Client: The target is the DUF4375 domain-containing protein from Listeria welshimeri: MHYEEFEQLALQLTEKYDRDEPLTDNEKLIISQYIYEDYVPSDGFLLTYLNFNPELLDFLIRTYTVLEDQDNLDLVNSFVKISKKVNREEDYSTILANLSQEDEELLEELDQAFPMGEDIEYTIHLTK

The starting minibinder is: MSPLVRAAIAILAQLQERQRQGQPNFSPEEFLSFIRQLELPEEVEQLVLENPGDEEAMKEVRKRVRQRAERIVREAR

The two are predicted to dock like this:
Amino acid sequence: MHYEEFEQLALQLTEKYDRDEPLTDNEKLIISQYIYEDYVPSDGFLLTYLNFNPELLDFLIRTYTVLEDQDNLDLVNSFVKISKKVNREEDYSTILANLSQEDEELLEELDQAFPMGEDIEYTIHLTK
Amino acid sequence: MSPLVRAAIAILAQLQERQRQGQPNFSPEEFLSFIRQLELPEEVEQLVLENPGDEEAMKEVRKRVRQRAERIVREAR
Repeated sequence: MHYEEFEQLALQLTEKYDRDEPLTDNEKLIISQYIYEDYVPSDGFLLTYLNFNPELLDFLIRTYTVLEDQDNLDLVNSFVKISKKVNREEDYSTILANLSQEDEELLEELDQAFPMGEDIEYTIHLTK
Repeated sequence: MSPLVRAAIAILAQLQERQRQGQPNFSPEEFLSFIRQLELPEEVEQLVLENPGDEEAMKEVRKRVRQRAERIVREAR
């Protein structure tokens, strides 16, 4: 699957999701991968997690599980530990100020490393 | 609260709002303003000035702005 084809599909599905139109679980695997892989390099895990439905992080775990991408799965699982400590109702600067130094250092490492690999596989499963 | 910290907080809020709107990049004028307020190095300004309309360059600028603002907030606590 070429990235451009994946991206076009993922953008269409993201628009449906933002309109609260129902997506299948497979379609959520697709948008979770696209959203995190597209935004984390510039915006980081934490800002991305705060701006999108928290269920997408769960689907991201499932995405890398299905793809058998252990390196990226390990990175996402590490971020999940940070995400469980976050109060999503706080503003972003307050959340940042309240992170422990250990979690800040881990988050910086995760943001720099994700996504790992030269030829990342994409979830695109069958019919739209 | 210092003016630098206040600027960092305001810029982070704007980054978050633009991402929520699906329009994460800012105009060149807005990025230059953020770069100056955050006291980022001249080479970040040059990325903006030399690469108008370059999506990958603007993603790098956005990354540098975010990272700097986050560091300012963390160091102020």

Consultant: All structures and binding changes discussed here are computed predictions, unconfirmed by measurement.

Client: What does mutating the binder's Lys63 to Phe do to complex formation?

Consultant: Complex formation is predicted to be disfavoured. Lys63, in helix 4, rests against the target's Ser42, whereas Phe only grazes target residues Pro41, Ser42 and Gln112. A rigid ring probably suits this largely polar patch less well than a flexible, charged chain.

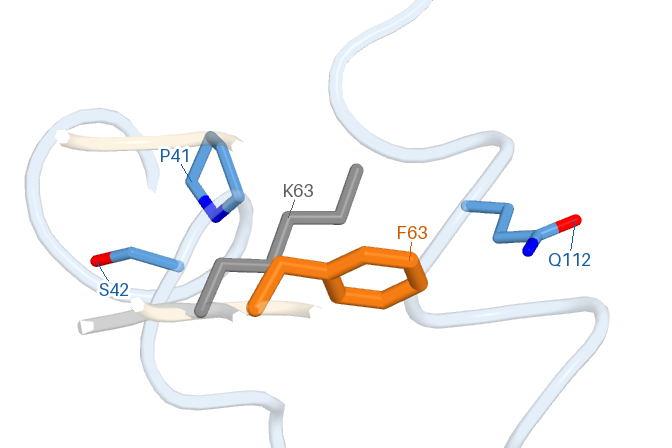
Lys63 to Phe near the target's Pro41, Ser42 and Gln112, with the old side chain in gray, the new one in orange and target residues in blue. Each close-up shows one of several predicted models, with close polar atoms joined by dashes; the description keeps to bonds found in a majority of the models.

Client: Should Arg77 to Tyr go into the affinity-maturation round?

Consultant: No; it is predicted to undermine binding. Arg77, the binder's last residue, lies against the target's Ala97 and forms a salt bridge with its Glu104. Tyr keeps the Ala97 contact but cannot pair charges, which likely explains the loss.

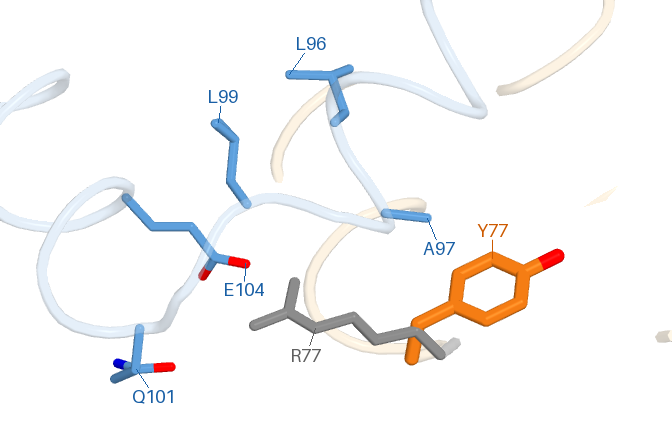
Arg77 to Tyr, with target residues including Ala97 and Glu104.

Client: Is it true that Leu12 to Lys would impair recognition of the target?

Consultant: True, predicted recognition is severely impaired. Leu12, in the binder's helix 1, packs against the target's Tyr92, and with Lys there is no reliable bound arrangement. The likely cause is a charge placed in a hydrophobic contact.

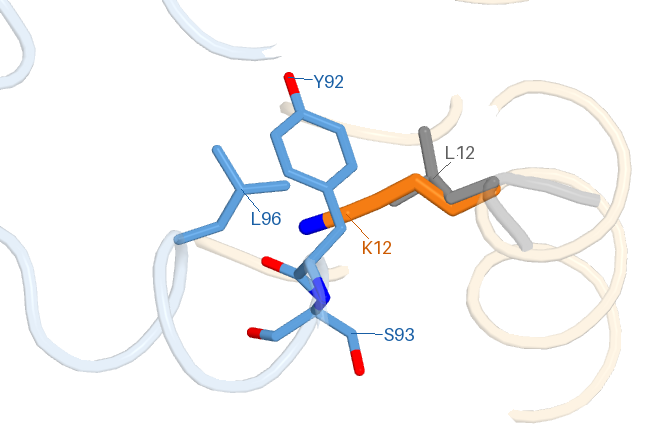
Leu12 to Lys, laid onto the parent's pose beside the target's Tyr92, Ser93 and Leu96.

Client: How would Arg66 to Gly change the binder's engagement with the target?

Consultant: It greatly weakens modelled engagement. From helix 4, Arg66 hydrogen-bonds to the target backbone at Ser42 and Asp43, leans on Asp43 and forms a salt bridge with the target's Asp111. The Gly variant cannot be placed with confidence. Gly removes that whole side chain and may also loosen the helix.

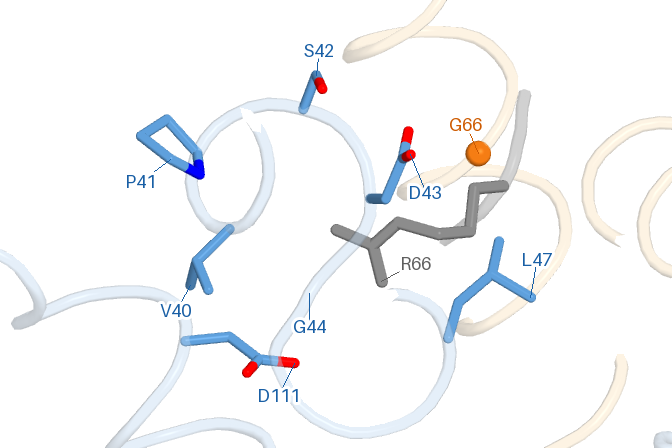
Arg66 to Gly, with target residues including Ser42, Asp43 and Asp111.

Client: Is Gln19 to Ser likely to make the binder stickier?

Consultant: No, predicted binding is about the same. Gln19, in helix 1, touches the target's Tyr39, Asp43, Leu47 and Asn51. Ser retains its hydrogen bonds to Asp43 and Asn51 but packs only against Asn51, suggesting that Gln's extra bulk adds little. The starting design remains the parent.

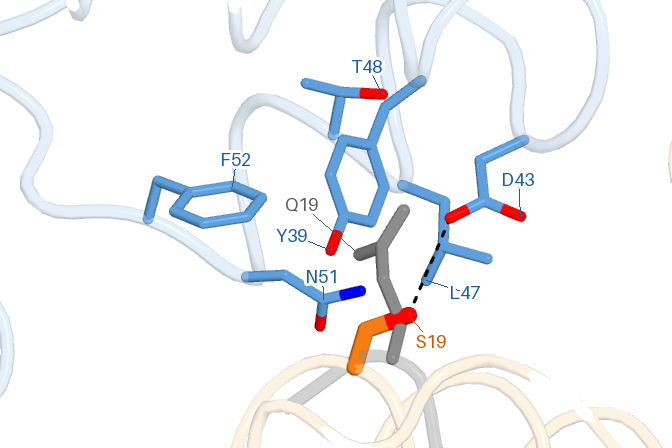
Gln19 to Ser among target residues including Tyr39, Asp43, Leu47 and Asn51.

Client: Will Gln16 to Leu let the binder engage the target more strongly?

Consultant: Yes, more strongly in the prediction, and this variant becomes the parent. Gln16, in helix 1, touches the target's Leu47 and has a backbone hydrogen bond to its Asn51. Leu gives up that bond but nestles against target residues Leu47, Leu50 and Asn51, so a nonpolar side chain seems to suit this leucine patch. The binder's Leu15 and Val73 also gain contact with the target's Leu47 and Ser93, respectively.

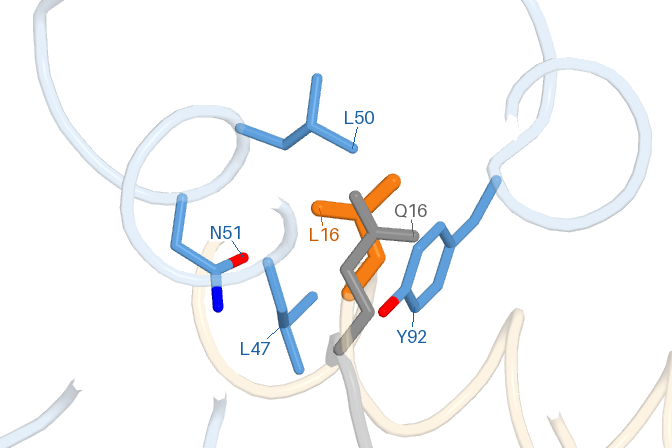
Gln16 to Leu beside the target's Leu47, Leu50, Asn51 and Tyr92.

Client: What is the outlook for complex formation with Arg74 to Gly?

Consultant: It is predicted to be strongly disfavoured. Arg74, in the binder's helix 4, forms salt bridges with the target's Glu104 and Glu108, while Gly scarcely reaches Glu104. Losing the charge that matches this acidic patch is the probable cause, perhaps along with a less stable helix.

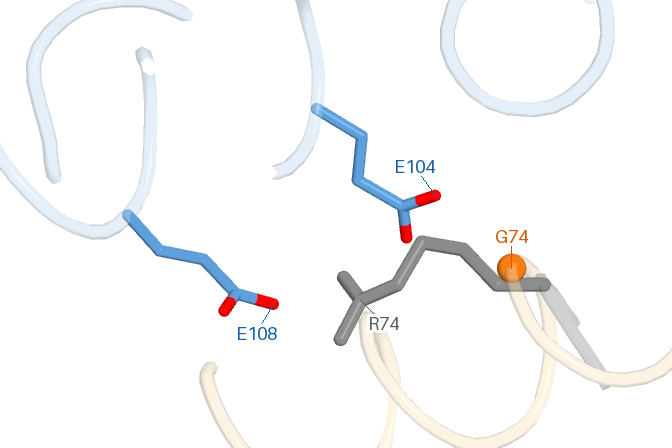
Arg74 to Gly near the target's Glu104 and Glu108.

Client: Does Leu15 to Phe belong in the affinity-maturation round?

Consultant: It is optional; predicted binding is essentially unaffected, and the parent keeps Leu. Either side chain reaches from the binder's helix 1 to the target's Leu47, and the larger ring appears to offer nothing extra.

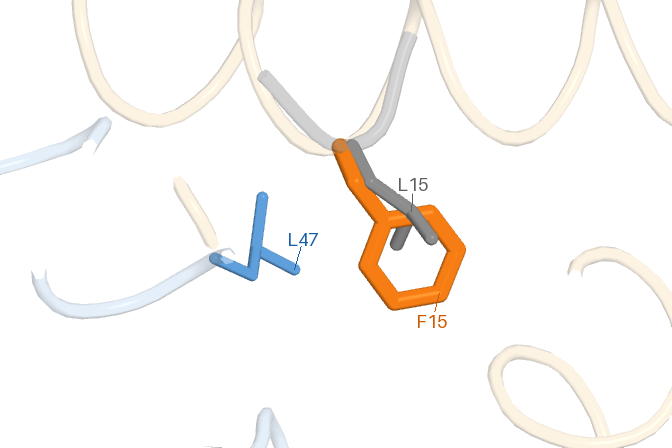
Leu15 to Phe beside the target's Leu47.

Client: Arg62 to Asn would impair recognition: true or false?

Consultant: True, recognition is expected to suffer. Arg62, in the binder's helix 4, forms a salt bridge with the target's Asp43. Asn instead hydrogen-bonds to Asp43 and to the target backbone at Ser42, but these neutral bonds apparently do not replace the charge pair.

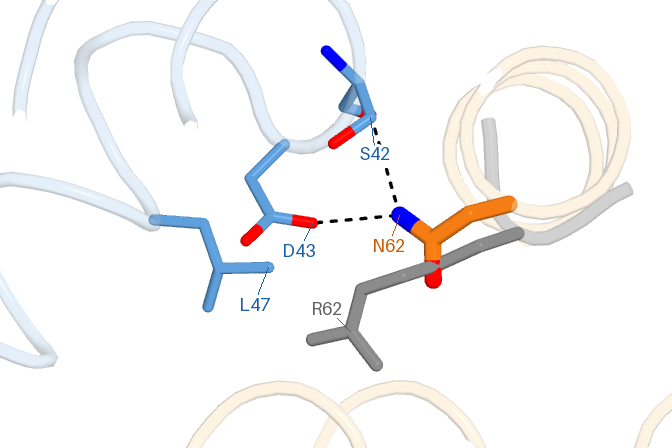
Arg62 to Asn near the target's Ser42, Asp43 and Leu47.

Client: How does engagement change with Gln19 to Gly?

Consultant: It is predicted to strengthen greatly, so Gly19 joins Leu16 in the parent. Before this mutation, the binder's Gln19 lies against the target's Asn51 and Phe52; Gly only brushes Asn51. The gains appear elsewhere in helix 1: Leu12 reaches the target's Leu96, Leu16 reaches its Tyr92, and Arg20 hydrogen-bonds to its backbone at Arg88. Removing the side chain may let the helix settle better. Ser brings no such benefit, though it retains a small side chain and is compared in a different parent.

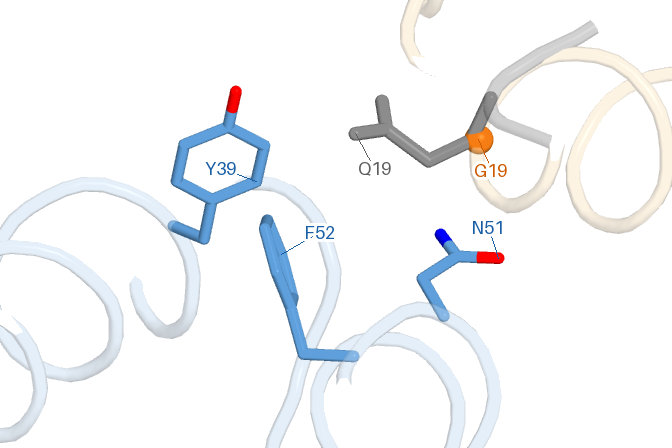
Gln19 to Gly near the target's Tyr39, Asn51 and Phe52.

Client: Would Arg66 to Gln make the binder stickier?

Consultant: No, it is predicted to be far less sticky. Gln keeps the packing and backbone hydrogen bond at the target's Asp43 and adds a bond to its Tyr92, but loses the bond to its Ser42 backbone. The salt bridge from the binder's Lys59 to the target's Asp38 also goes. Arg's reach and charge both seem important in these acidic surroundings.

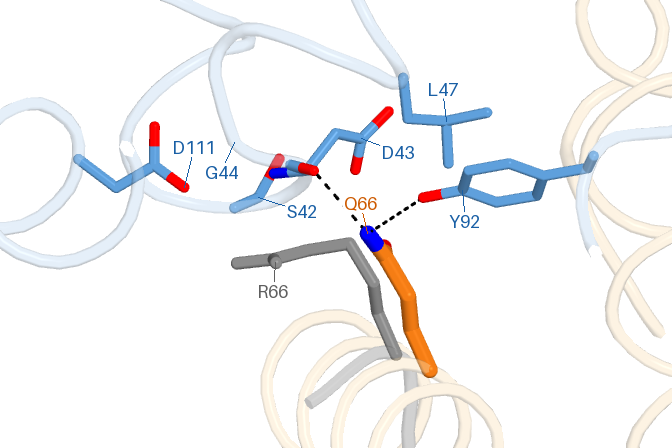
Arg66 to Gln, with target residues including Ser42, Asp43, Tyr92 and Asp111.

Client: Will the binder hold on more strongly with Lys63 to Arg?

Consultant: No, about as strongly in the prediction, so Lys stays. Both rest against the target's Ser42. Unlike Phe, Arg preserves a long, positively charged side chain, which may be why it is tolerated.

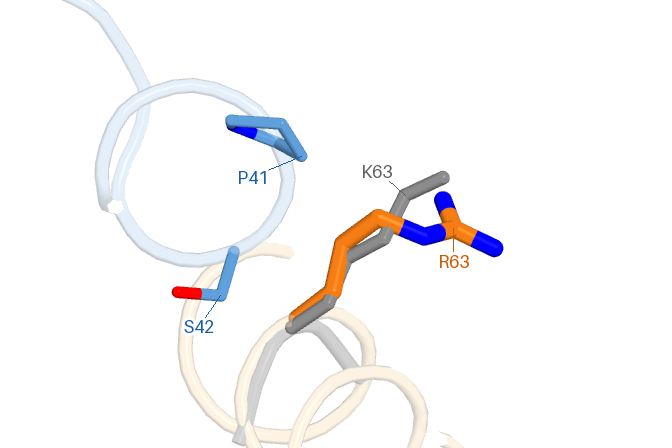
Lys63 to Arg beside the target's Pro41 and Ser42.

Client: What happens to complex formation with Ile9 to Lys?

Consultant: It is predicted to be largely unaffected, and the parent is unchanged. Both side chains, in the binder's helix 1, touch the target's Ser93. That small polar partner probably accepts a nearby charge more easily than the surface facing the binder's Leu12 does.

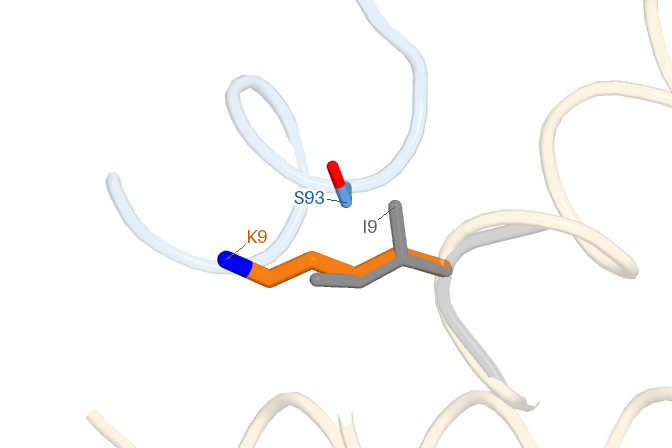
Ile9 to Lys beside the target's Ser93.

Client: Is Gln21 to Ser worth including in affinity maturation?

Consultant: It is optional and is not carried forward; computed binding hardly moves. Neither residue at this helix 1 position makes lasting contact with the target.

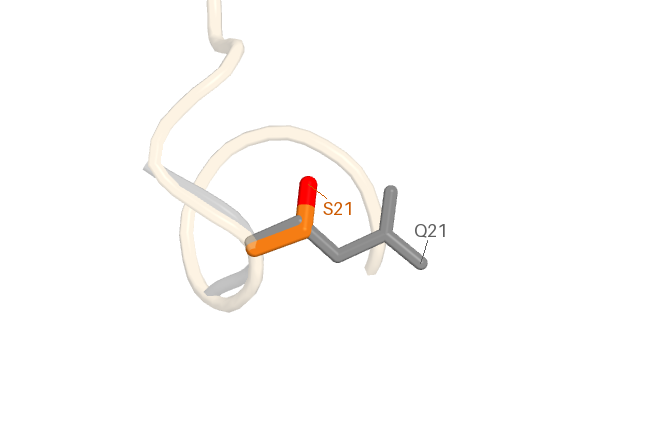
Gln21 to Ser, with no target residue close enough to be drawn.

Client: Would it be true to say that Arg62 to Leu impairs recognition?

Consultant: Yes, modelled recognition is impaired. Leu touches the target's Ser42 but forfeits the salt bridge to its Asp43. With polar Asn and nonpolar Leu both falling short, the positive charge looks like what matters.

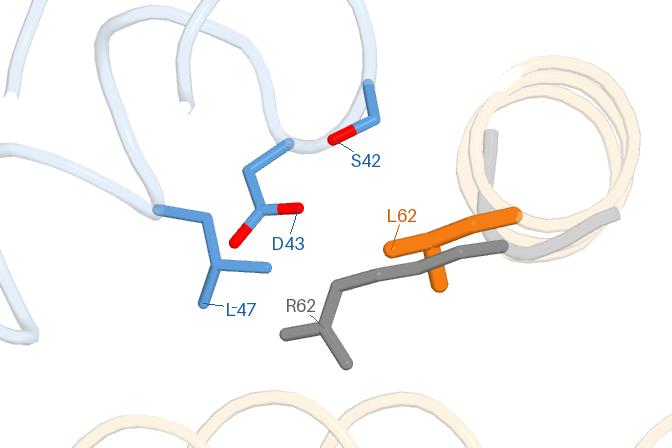
Arg62 to Leu near the target's Ser42, Asp43 and Leu47.

Client: What would Leu15 to Thr do to engagement?

Consultant: It leaves predicted engagement about the same, and Leu is retained. Thr still touches the target's Leu47, as Leu and Phe do, so this binder position seems undemanding about size.

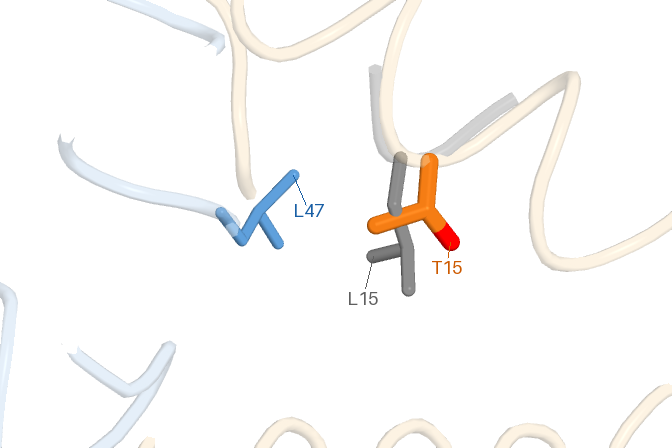
Leu15 to Thr beside the target's Leu47.

Client: Is the binder likely to be stickier with Arg66 to Pro?

Consultant: No, it is expected to be much less sticky. No dependable complex emerges. Pro cannot reproduce Arg's hydrogen bonds to the target backbone at Ser42 and Asp43, and it may distort helix 4 as well.

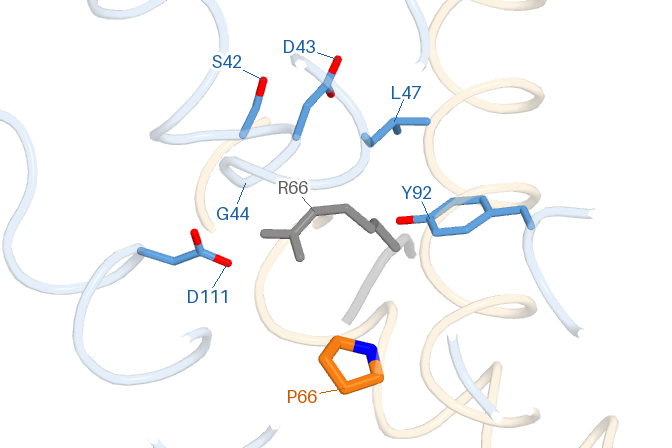
Arg66 to Pro, laid onto the parent's pose near target residues including Ser42, Asp43 and Asp111.

Client: Which design comes out best overall?

Consultant: The one carrying Gln16 to Leu and Gln19 to Gly, which has a confidently modelled interface and is predicted to bind far better than the start: MSPLVRAAIAILAQLLERGRQGQPNFSPEEFLSFIRQLELPEEVEQLVLENPGDEEAMKEVRKRVRQRAERIVREAR

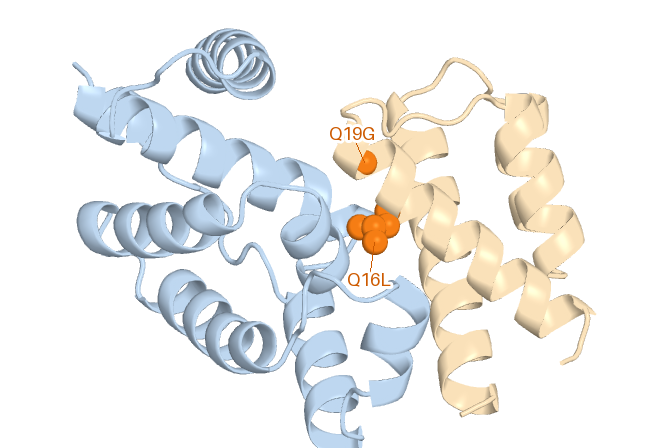
The whole final complex, with the target in pale blue, the binder in pale orange and orange spheres marking the changes Gln16 to Leu and Gln19 to Gly.

Client: What does this target want from a binder?

Consultant: The predictions favour nonpolar packing from helix 1, with Leu12 against the target's Tyr92 and Leu96, and Leu16 against its Leu47, Leu50 and Tyr92. Alongside Leu16, they prefer Gly at binder position 19.

From helix 4 and the tail, they favour arginines facing acidic patches: Arg62 at the target's Asp43, Arg66 at its Ser42 and Asp43 backbone, and Arg74 and Arg77 at its Glu104. Binder positions 9, 15 and 21 tolerate the substitutions tried, and 63 accepts Lys or Arg.

They argue against Lys at binder position 12, Phe at 63, and giving up any of those arginines, especially Arg66, where even a hydrogen-bonding Gln falls far short.